Scientist: The target is a DUF3846 domain-containing protein from Bacillota, possibly just one domain of it. Its sequence is: MKILRVEPEKSPEIVDMDGTLEALQAAVGGYIEAVYPFDDPVAIVCNDDGKFNGMRPNRAIYDADGEIMDIIAGTFLIVGLDEDNFAELSDEMAAKYVALFGTPEAFLRSGDRILVFPMGPDPDVCPF

The starting design is a 63-residue minibinder: GKLEHERRLREYEAQADRMQEEFVALFVKAERSGSEADWAAVRKAFREFMRHLYFVRDVRRSQ

This is the structural model for those sequences.
């Protein structure tokens, strides 16, 4: 089953893996949670306790106003959806989400605030 | 050895923490002031911090 794997501090990787619960759990390092923040026929598969078990923040999910809607911790997957089932990620969706998650993000705490910055391929390029 | 690698990595991570604190302080200052001089300082600190983070990442991946 073709999926997109997104690891902290890395560019996304298209991988072929078993779609079994065991394989998905191994990939995210524990019990899985599925979230559906997008209108596309895809799901994010992530660790269901990742925010609380010390996993590193990986990527932010932004709403239409550009505000952070969620922060996904640890390795996560983008999988396709066929009705209610996890399915192979189409080539179109793979390309879209490779672009969306292409740049790793750094998460920095400032008091009760979290600042998010892109970690582009060239550390000398400042995005602001 | 492994113990020396881990000691060096901890030192580099501690330096990253200090650089992070400096960068964040400059960033917050620039947000409040809006001045170009403050943003120039932020950009310089950002590049130095990112270079160090990438270095630490590479050390972490080696062994």

Where does it sit?

Colleague: Its two helices lie against target strands bearing L108, L115 and F117, and a loop running from M119 to F128. The site is largely hydrophobic, with charged target residues such as E9, R113 and D124. All structures and binding effects here are computed predictions, not laboratory measurements.

Scientist: Take the best design so far as the baseline for each trial. Does the binder replacement M50F compromise binding relative to the start?

Colleague: No, it's a large predicted improvement, and it becomes the baseline. Methionine touches target P123, whereas phenylalanine reaches target A106 and F117. The ring probably fills this hydrophobic patch better, outweighing a lost hydrogen bond between binder Y54 and the target's M119 backbone.

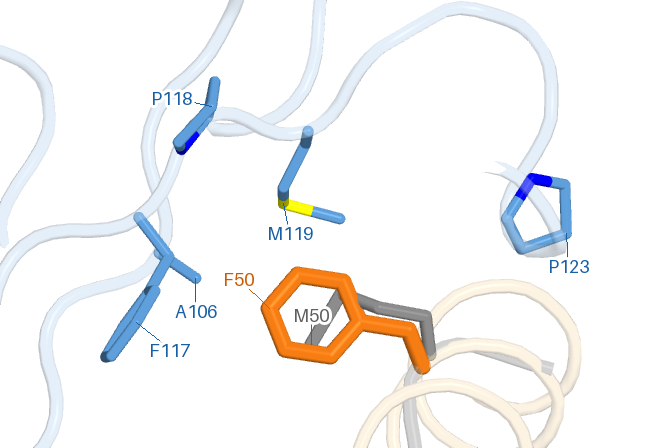
M50F, with the old side chain gray, the new one orange, and target A106, F117, P118, M119 and P123 blue. Each close-up shows one of several predicted models, with close polar atoms joined by dashes; the description keeps to bonds found in a majority of the models.

Scientist: What's the likely effect of F49L+Y54N?

Colleague: A large loss in binding is predicted, so the baseline stands. Leucine only grazes target L108. Asparagine gives up tyrosine's contacts with target M119, G120 and P123, including a hydrogen bond to the G120 backbone. It may be too short to reach that loop, though this trial doesn't separate the replacements.

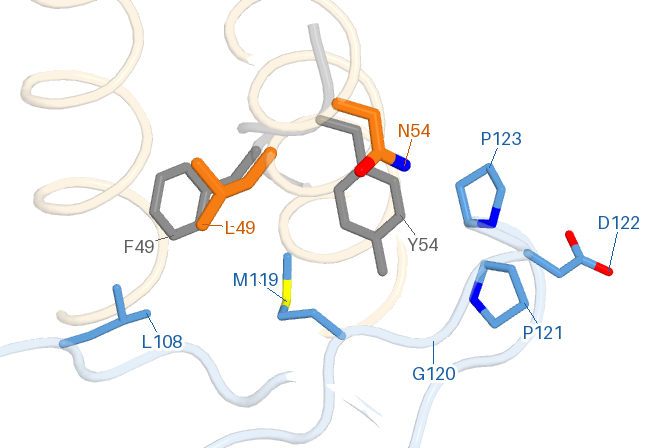
F49L+Y54N beside target L108 and the loop from M119 to P123.

Scientist: What does F46Y+F50M do to the binder's affinity?

Colleague: It's predicted to lower it sharply, and neither is kept. Tyrosine retains contact with target C126, P127 and F128 and adds a hydrogen bond to the P118 backbone. Methionine, however, retreats from target A106 and F117 to P123. Undoing the earlier gain plausibly contributes.

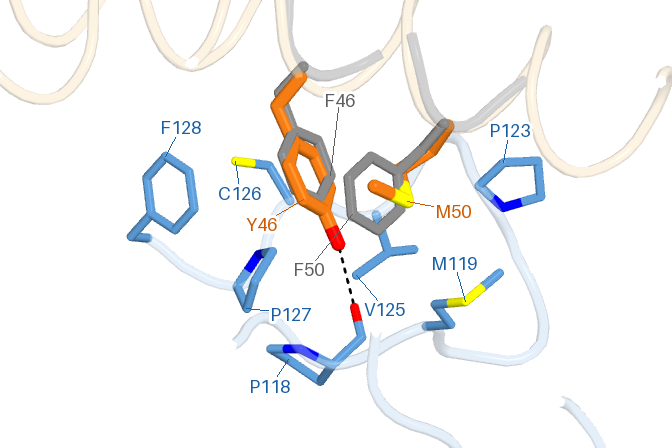
F46Y+F50M with target residues including P118, P123, C126 and F128.

Scientist: Would F27M+V42Y hurt how this binder sticks to the target?

Colleague: Yes, it's predicted to hurt badly, so both are dropped. In the baseline, binder F27 nestles against target L115, F117 and F128, and binder V42 also meets F128. The variant has no reliable modelled placement, so losing one ring or crowding in another are only possible explanations.

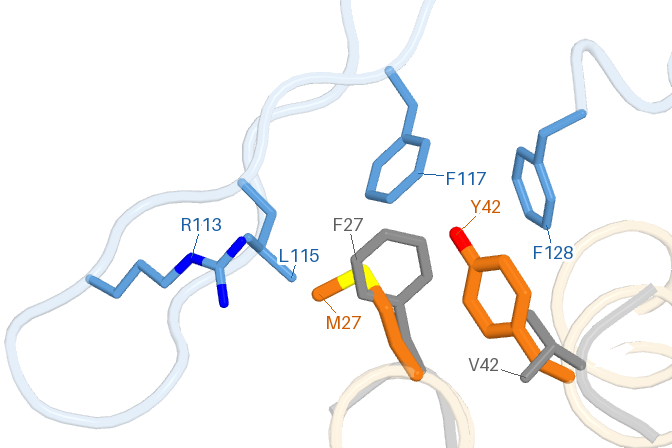
F27M+V42Y laid onto the earlier design's pose, near target R113, L115, F117 and F128.

Scientist: Does Q20L+R57I compromise binding relative to the baseline?

Colleague: Yes, severely in the prediction, and the baseline stays. Binder Q20 rests on target L108, and binder R57 on target E9. Both become hydrophobic, but where the variant sits is uncertain, so contacts can't explain the loss.

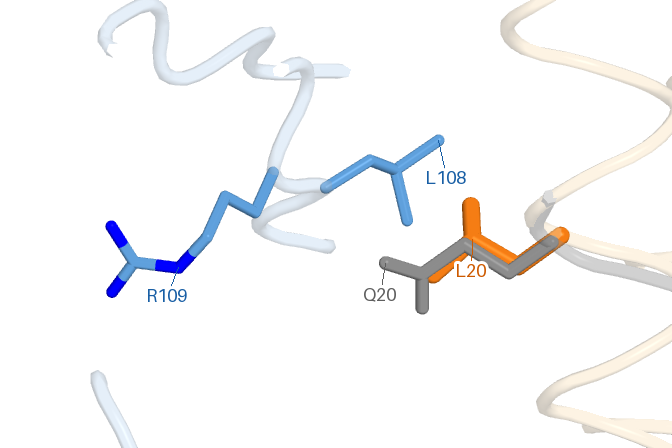
Q20L laid onto the earlier design's pose, beside target L108 and R109.

Scientist: What's the likely effect of E31W+R47F?

Colleague: Predicted binding is much weaker, so neither carries forward. Binder E31 forms a salt bridge with target R113, and binder R47 lies against target D124. Aromatic rings may suit those charged partners poorly, although there is no trustworthy arrangement of the variant to check.

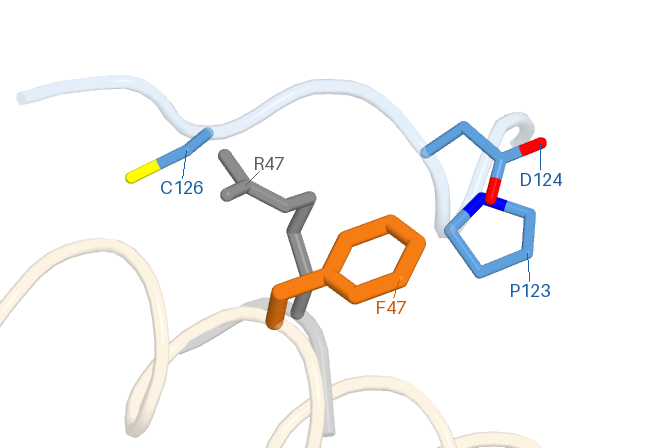
R47F near target P123, D124 and C126.

Scientist: What does F49L alone do to affinity?

Colleague: Nothing meaningful; predicted affinity holds steady, and the baseline keeps F49. Here leucine preserves the contact with target L108, suggesting that a ring is unnecessary and that Y54N drives the earlier pair's loss. Binder R47 and R51 also slip away from target D124 and P123, respectively, at no apparent cost.

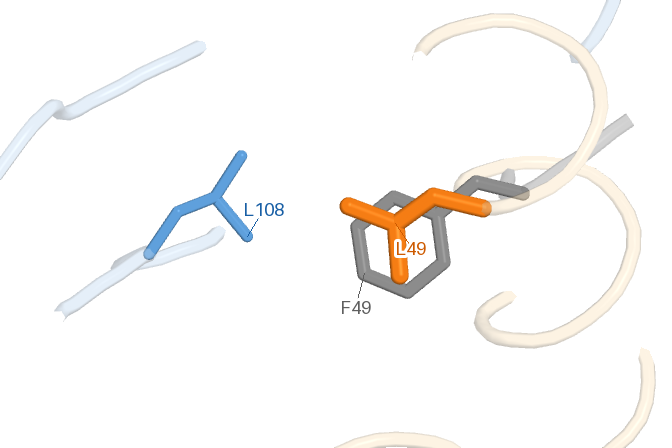
F49L beside target L108.

Scientist: Would Q20S+R61A hurt the binder's hold?

Colleague: No, it's predicted to help, actually, and both join the baseline. Serine only brushes target L108, where glutamine makes fuller contact. Alanine has no lasting target contact, but it removes a positive charge beside target K10. Less repulsion is a plausible reason, though neither replacement is tested alone.

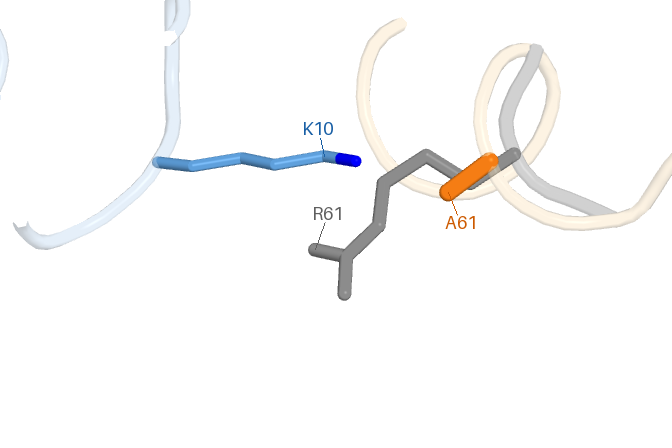
R61A near target K10.

Scientist: Does F46Y+Y54Q compromise binding?

Colleague: Yes, predicted binding falls steeply, so both are set aside. Binder Y46 again hydrogen-bonds to the target's P118 backbone. Glutamine bonds to the target's P121 backbone and still touches P123, but loses M119 and G120. New hydrogen bonds may not repay the lost ring at 54, or the added hydroxyl at 46 may itself be costly to bury.

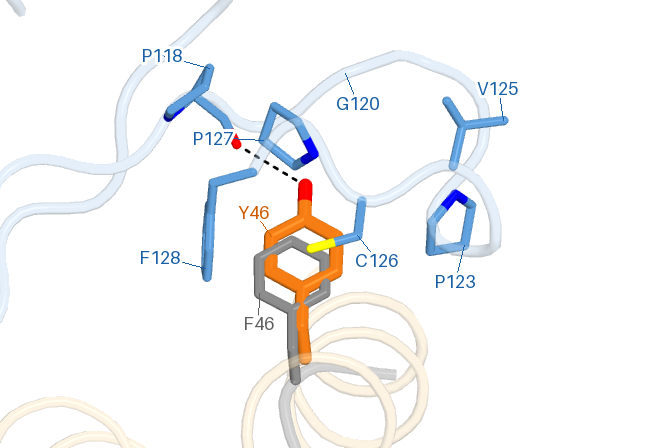
F46Y with target residues including P118, C126, P127 and F128.

Scientist: What's the likely effect of F27M by itself?

Colleague: The prediction is a large loss in binding, so F27 stays. Methionine keeps contact with target L115 but loses F117 and F128. Nearby, binder F23 loses target F117, and binder V24 loses target L115. The broad, rigid ring seems to organize this hydrophobic cluster in a way a flexible chain can't.

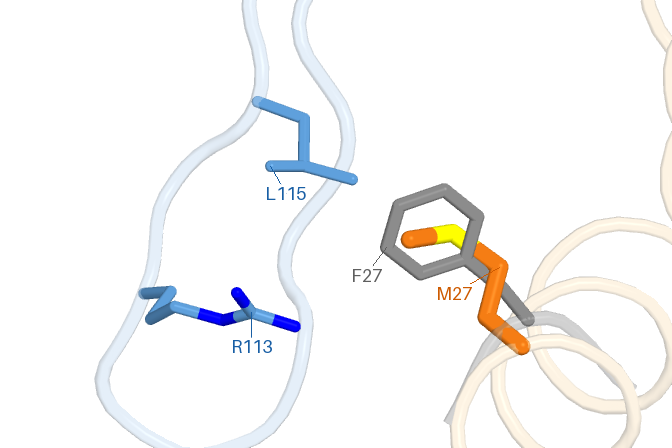
F27M near target R113 and L115, with the old binder laid onto the new pose.

Scientist: What does R47D do to affinity?

Colleague: It greatly lowers predicted affinity, and arginine is retained. The contact with target D124 disappears, and aspartate finds no stable partner. Since the F49L variant loses that contact harmlessly, the likelier cause is placing a negative charge near the target's acidic D124.

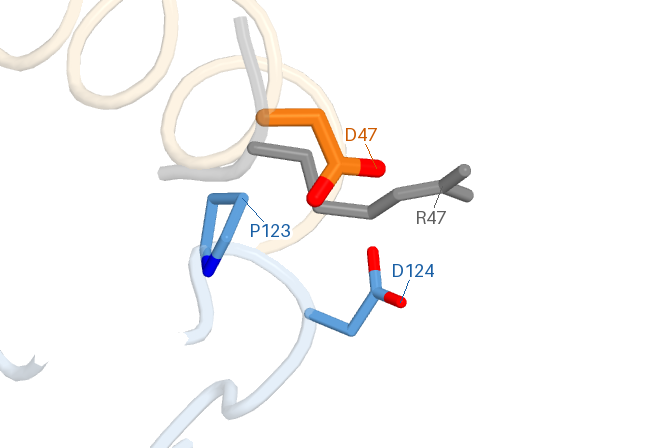
R47D beside target P123 and D124.

Scientist: Would Y54K+R57L hurt how the binder sticks?

Colleague: Yes, it's expected to hurt a great deal, leaving the baseline unchanged. Like glutamine, lysine touches target P123 and bonds to the P121 backbone while giving up M119 and G120. Leucine still meets target E9, but without a complementary charge. Binder F50 also loses target A106 and F117, so several effects may combine.

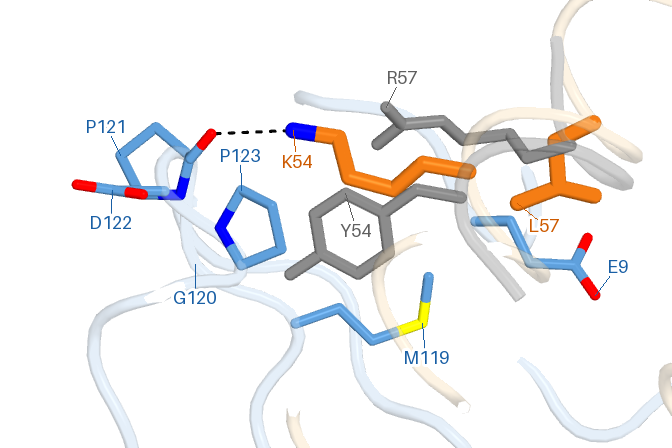
Y54K+R57L with target E9 and the loop from M119 to P123.

Scientist: Does F46I+F50V compromise binding?

Colleague: Yes, the computed loss is large, and both phenylalanines remain. Binder F46 covers target C126, P127 and F128, while binder F50 meets target A106 and F117. Smaller, beta-branched side chains might leave gaps and suit the helix less well, but the variant can't be placed with confidence.

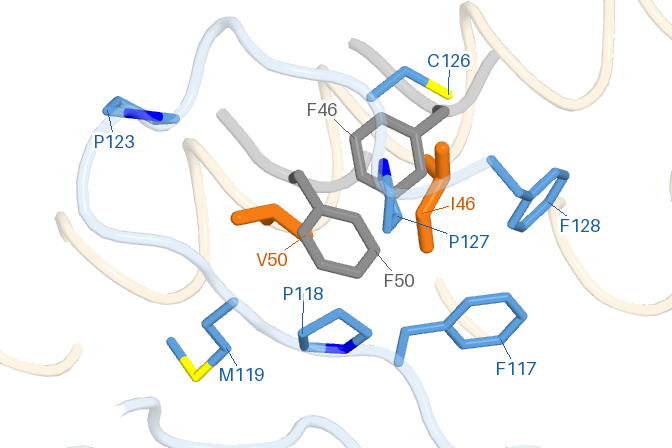
F46I+F50V with target residues including F117, M119, C126 and F128.

Scientist: What's the likely effect of V42A+F49I?

Colleague: A gain in binding is predicted, and this becomes the baseline. Alanine nearly lets go of target F128, while isoleucine maintains contact with target L108. On the other helix, binder S20, E21 and V24 gain contacts with target L108, S110 and R109, respectively. Smaller side chains may let that helix settle closer, but neither replacement can take sole credit.

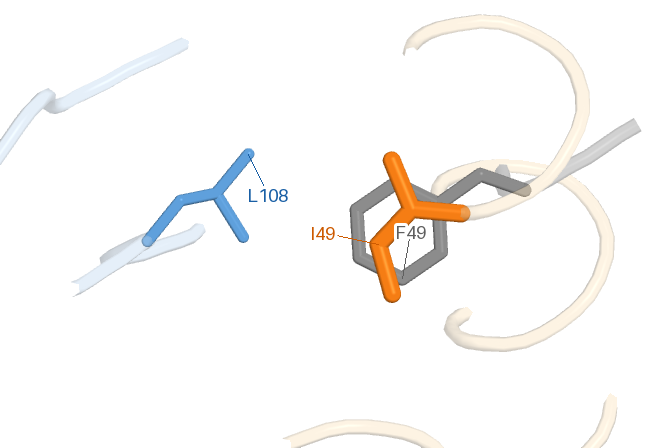
F49I beside target L108.

Scientist: What does F23Y+V24A do to affinity?

Colleague: It lowers modelled affinity drastically, so neither is adopted. Tyrosine keeps target F117 and gains a hydrogen bond to the P118 backbone, but loses L108 and F128. Alanine loses valine's whole patch of target L108, R109, S110, R113 and L115. The binder also sits differently, perhaps because this hydrophobic fit is disrupted.

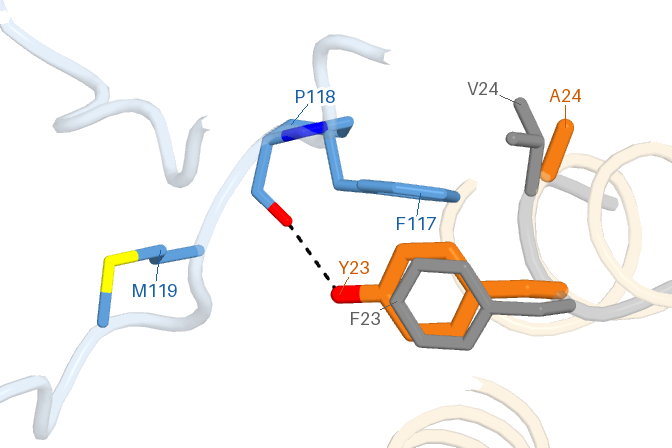
F23Y+V24A near target F117, P118 and M119, with the old binder laid onto the new pose.

Scientist: Would S20A+V28E hurt binding?

Colleague: No, the prediction shows no real effect, so the baseline holds. Alanine touches target L108 as serine does. Glutamate keeps valine's contact with target R113 and adds a salt bridge. That bridge may bring little because water competes for the charges and binder E31 already pairs with the same arginine.

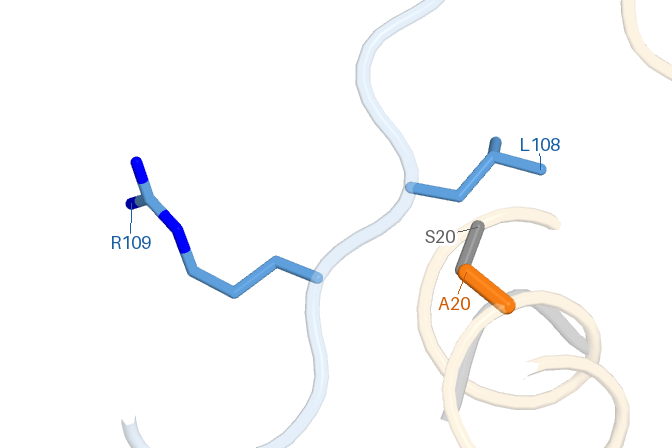
S20A beside target L108 and R109.

Scientist: Which design comes out best overall?

Colleague: The one carrying Q20S+V42A+F49I+M50F+R61A, which is predicted to bind far better than the start and has a confidently modelled interface. Its sequence is: GKLEHERRLREYEAQADRMSEEFVALFVKAERSGSEADWAAARKAFREIFRHLYFVRDVRASQ

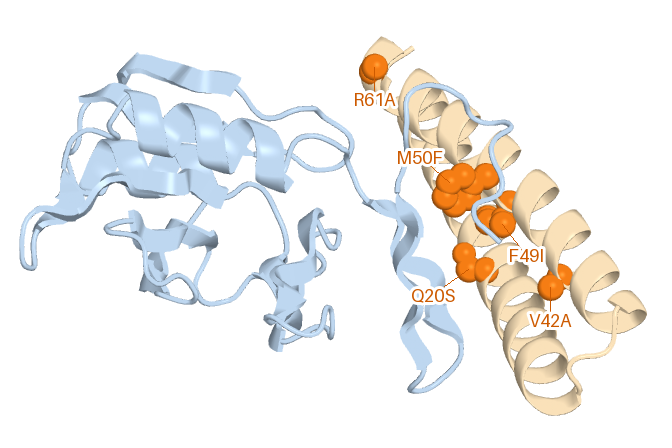
The whole final complex, with the target pale blue, the binder pale orange, and side chains that differ from the start as orange spheres.

Scientist: So what does this target want from a binder?

Colleague: The predictions favor an aromatic core, with binder F23, F27, F46 and F50 covering the surface around target L115, F117 and F128. The evidence is cleanest at 27 and 50, where phenylalanine far outperforms methionine. Binder V24 lies across the strands, W39 and R43 hold target F128, and Y54 offers both a ring and a hydrogen bond to the loop around target G120. Beside this core, less bulk works: binder 49 accepts an aliphatic side chain, and small residues at 20 and 42 appear in favorable pairs.

Around the edge, the predictions favor complementary charges, with binder E31 facing target R113, binder R51 facing target D124, and binder R57 and R60 near target E9. A neutral residue at binder 61, near target K10, may also help. They argue against aspartate at binder 47 and, from paired replacements only, against shrinking V24, replacing Y54 with a nonaromatic polar residue, or adding hydroxyls to F23 and F46. An extra hydrogen bond or salt bridge is no guarantee of better predicted binding, especially when hydrophobic contact is lost along with it.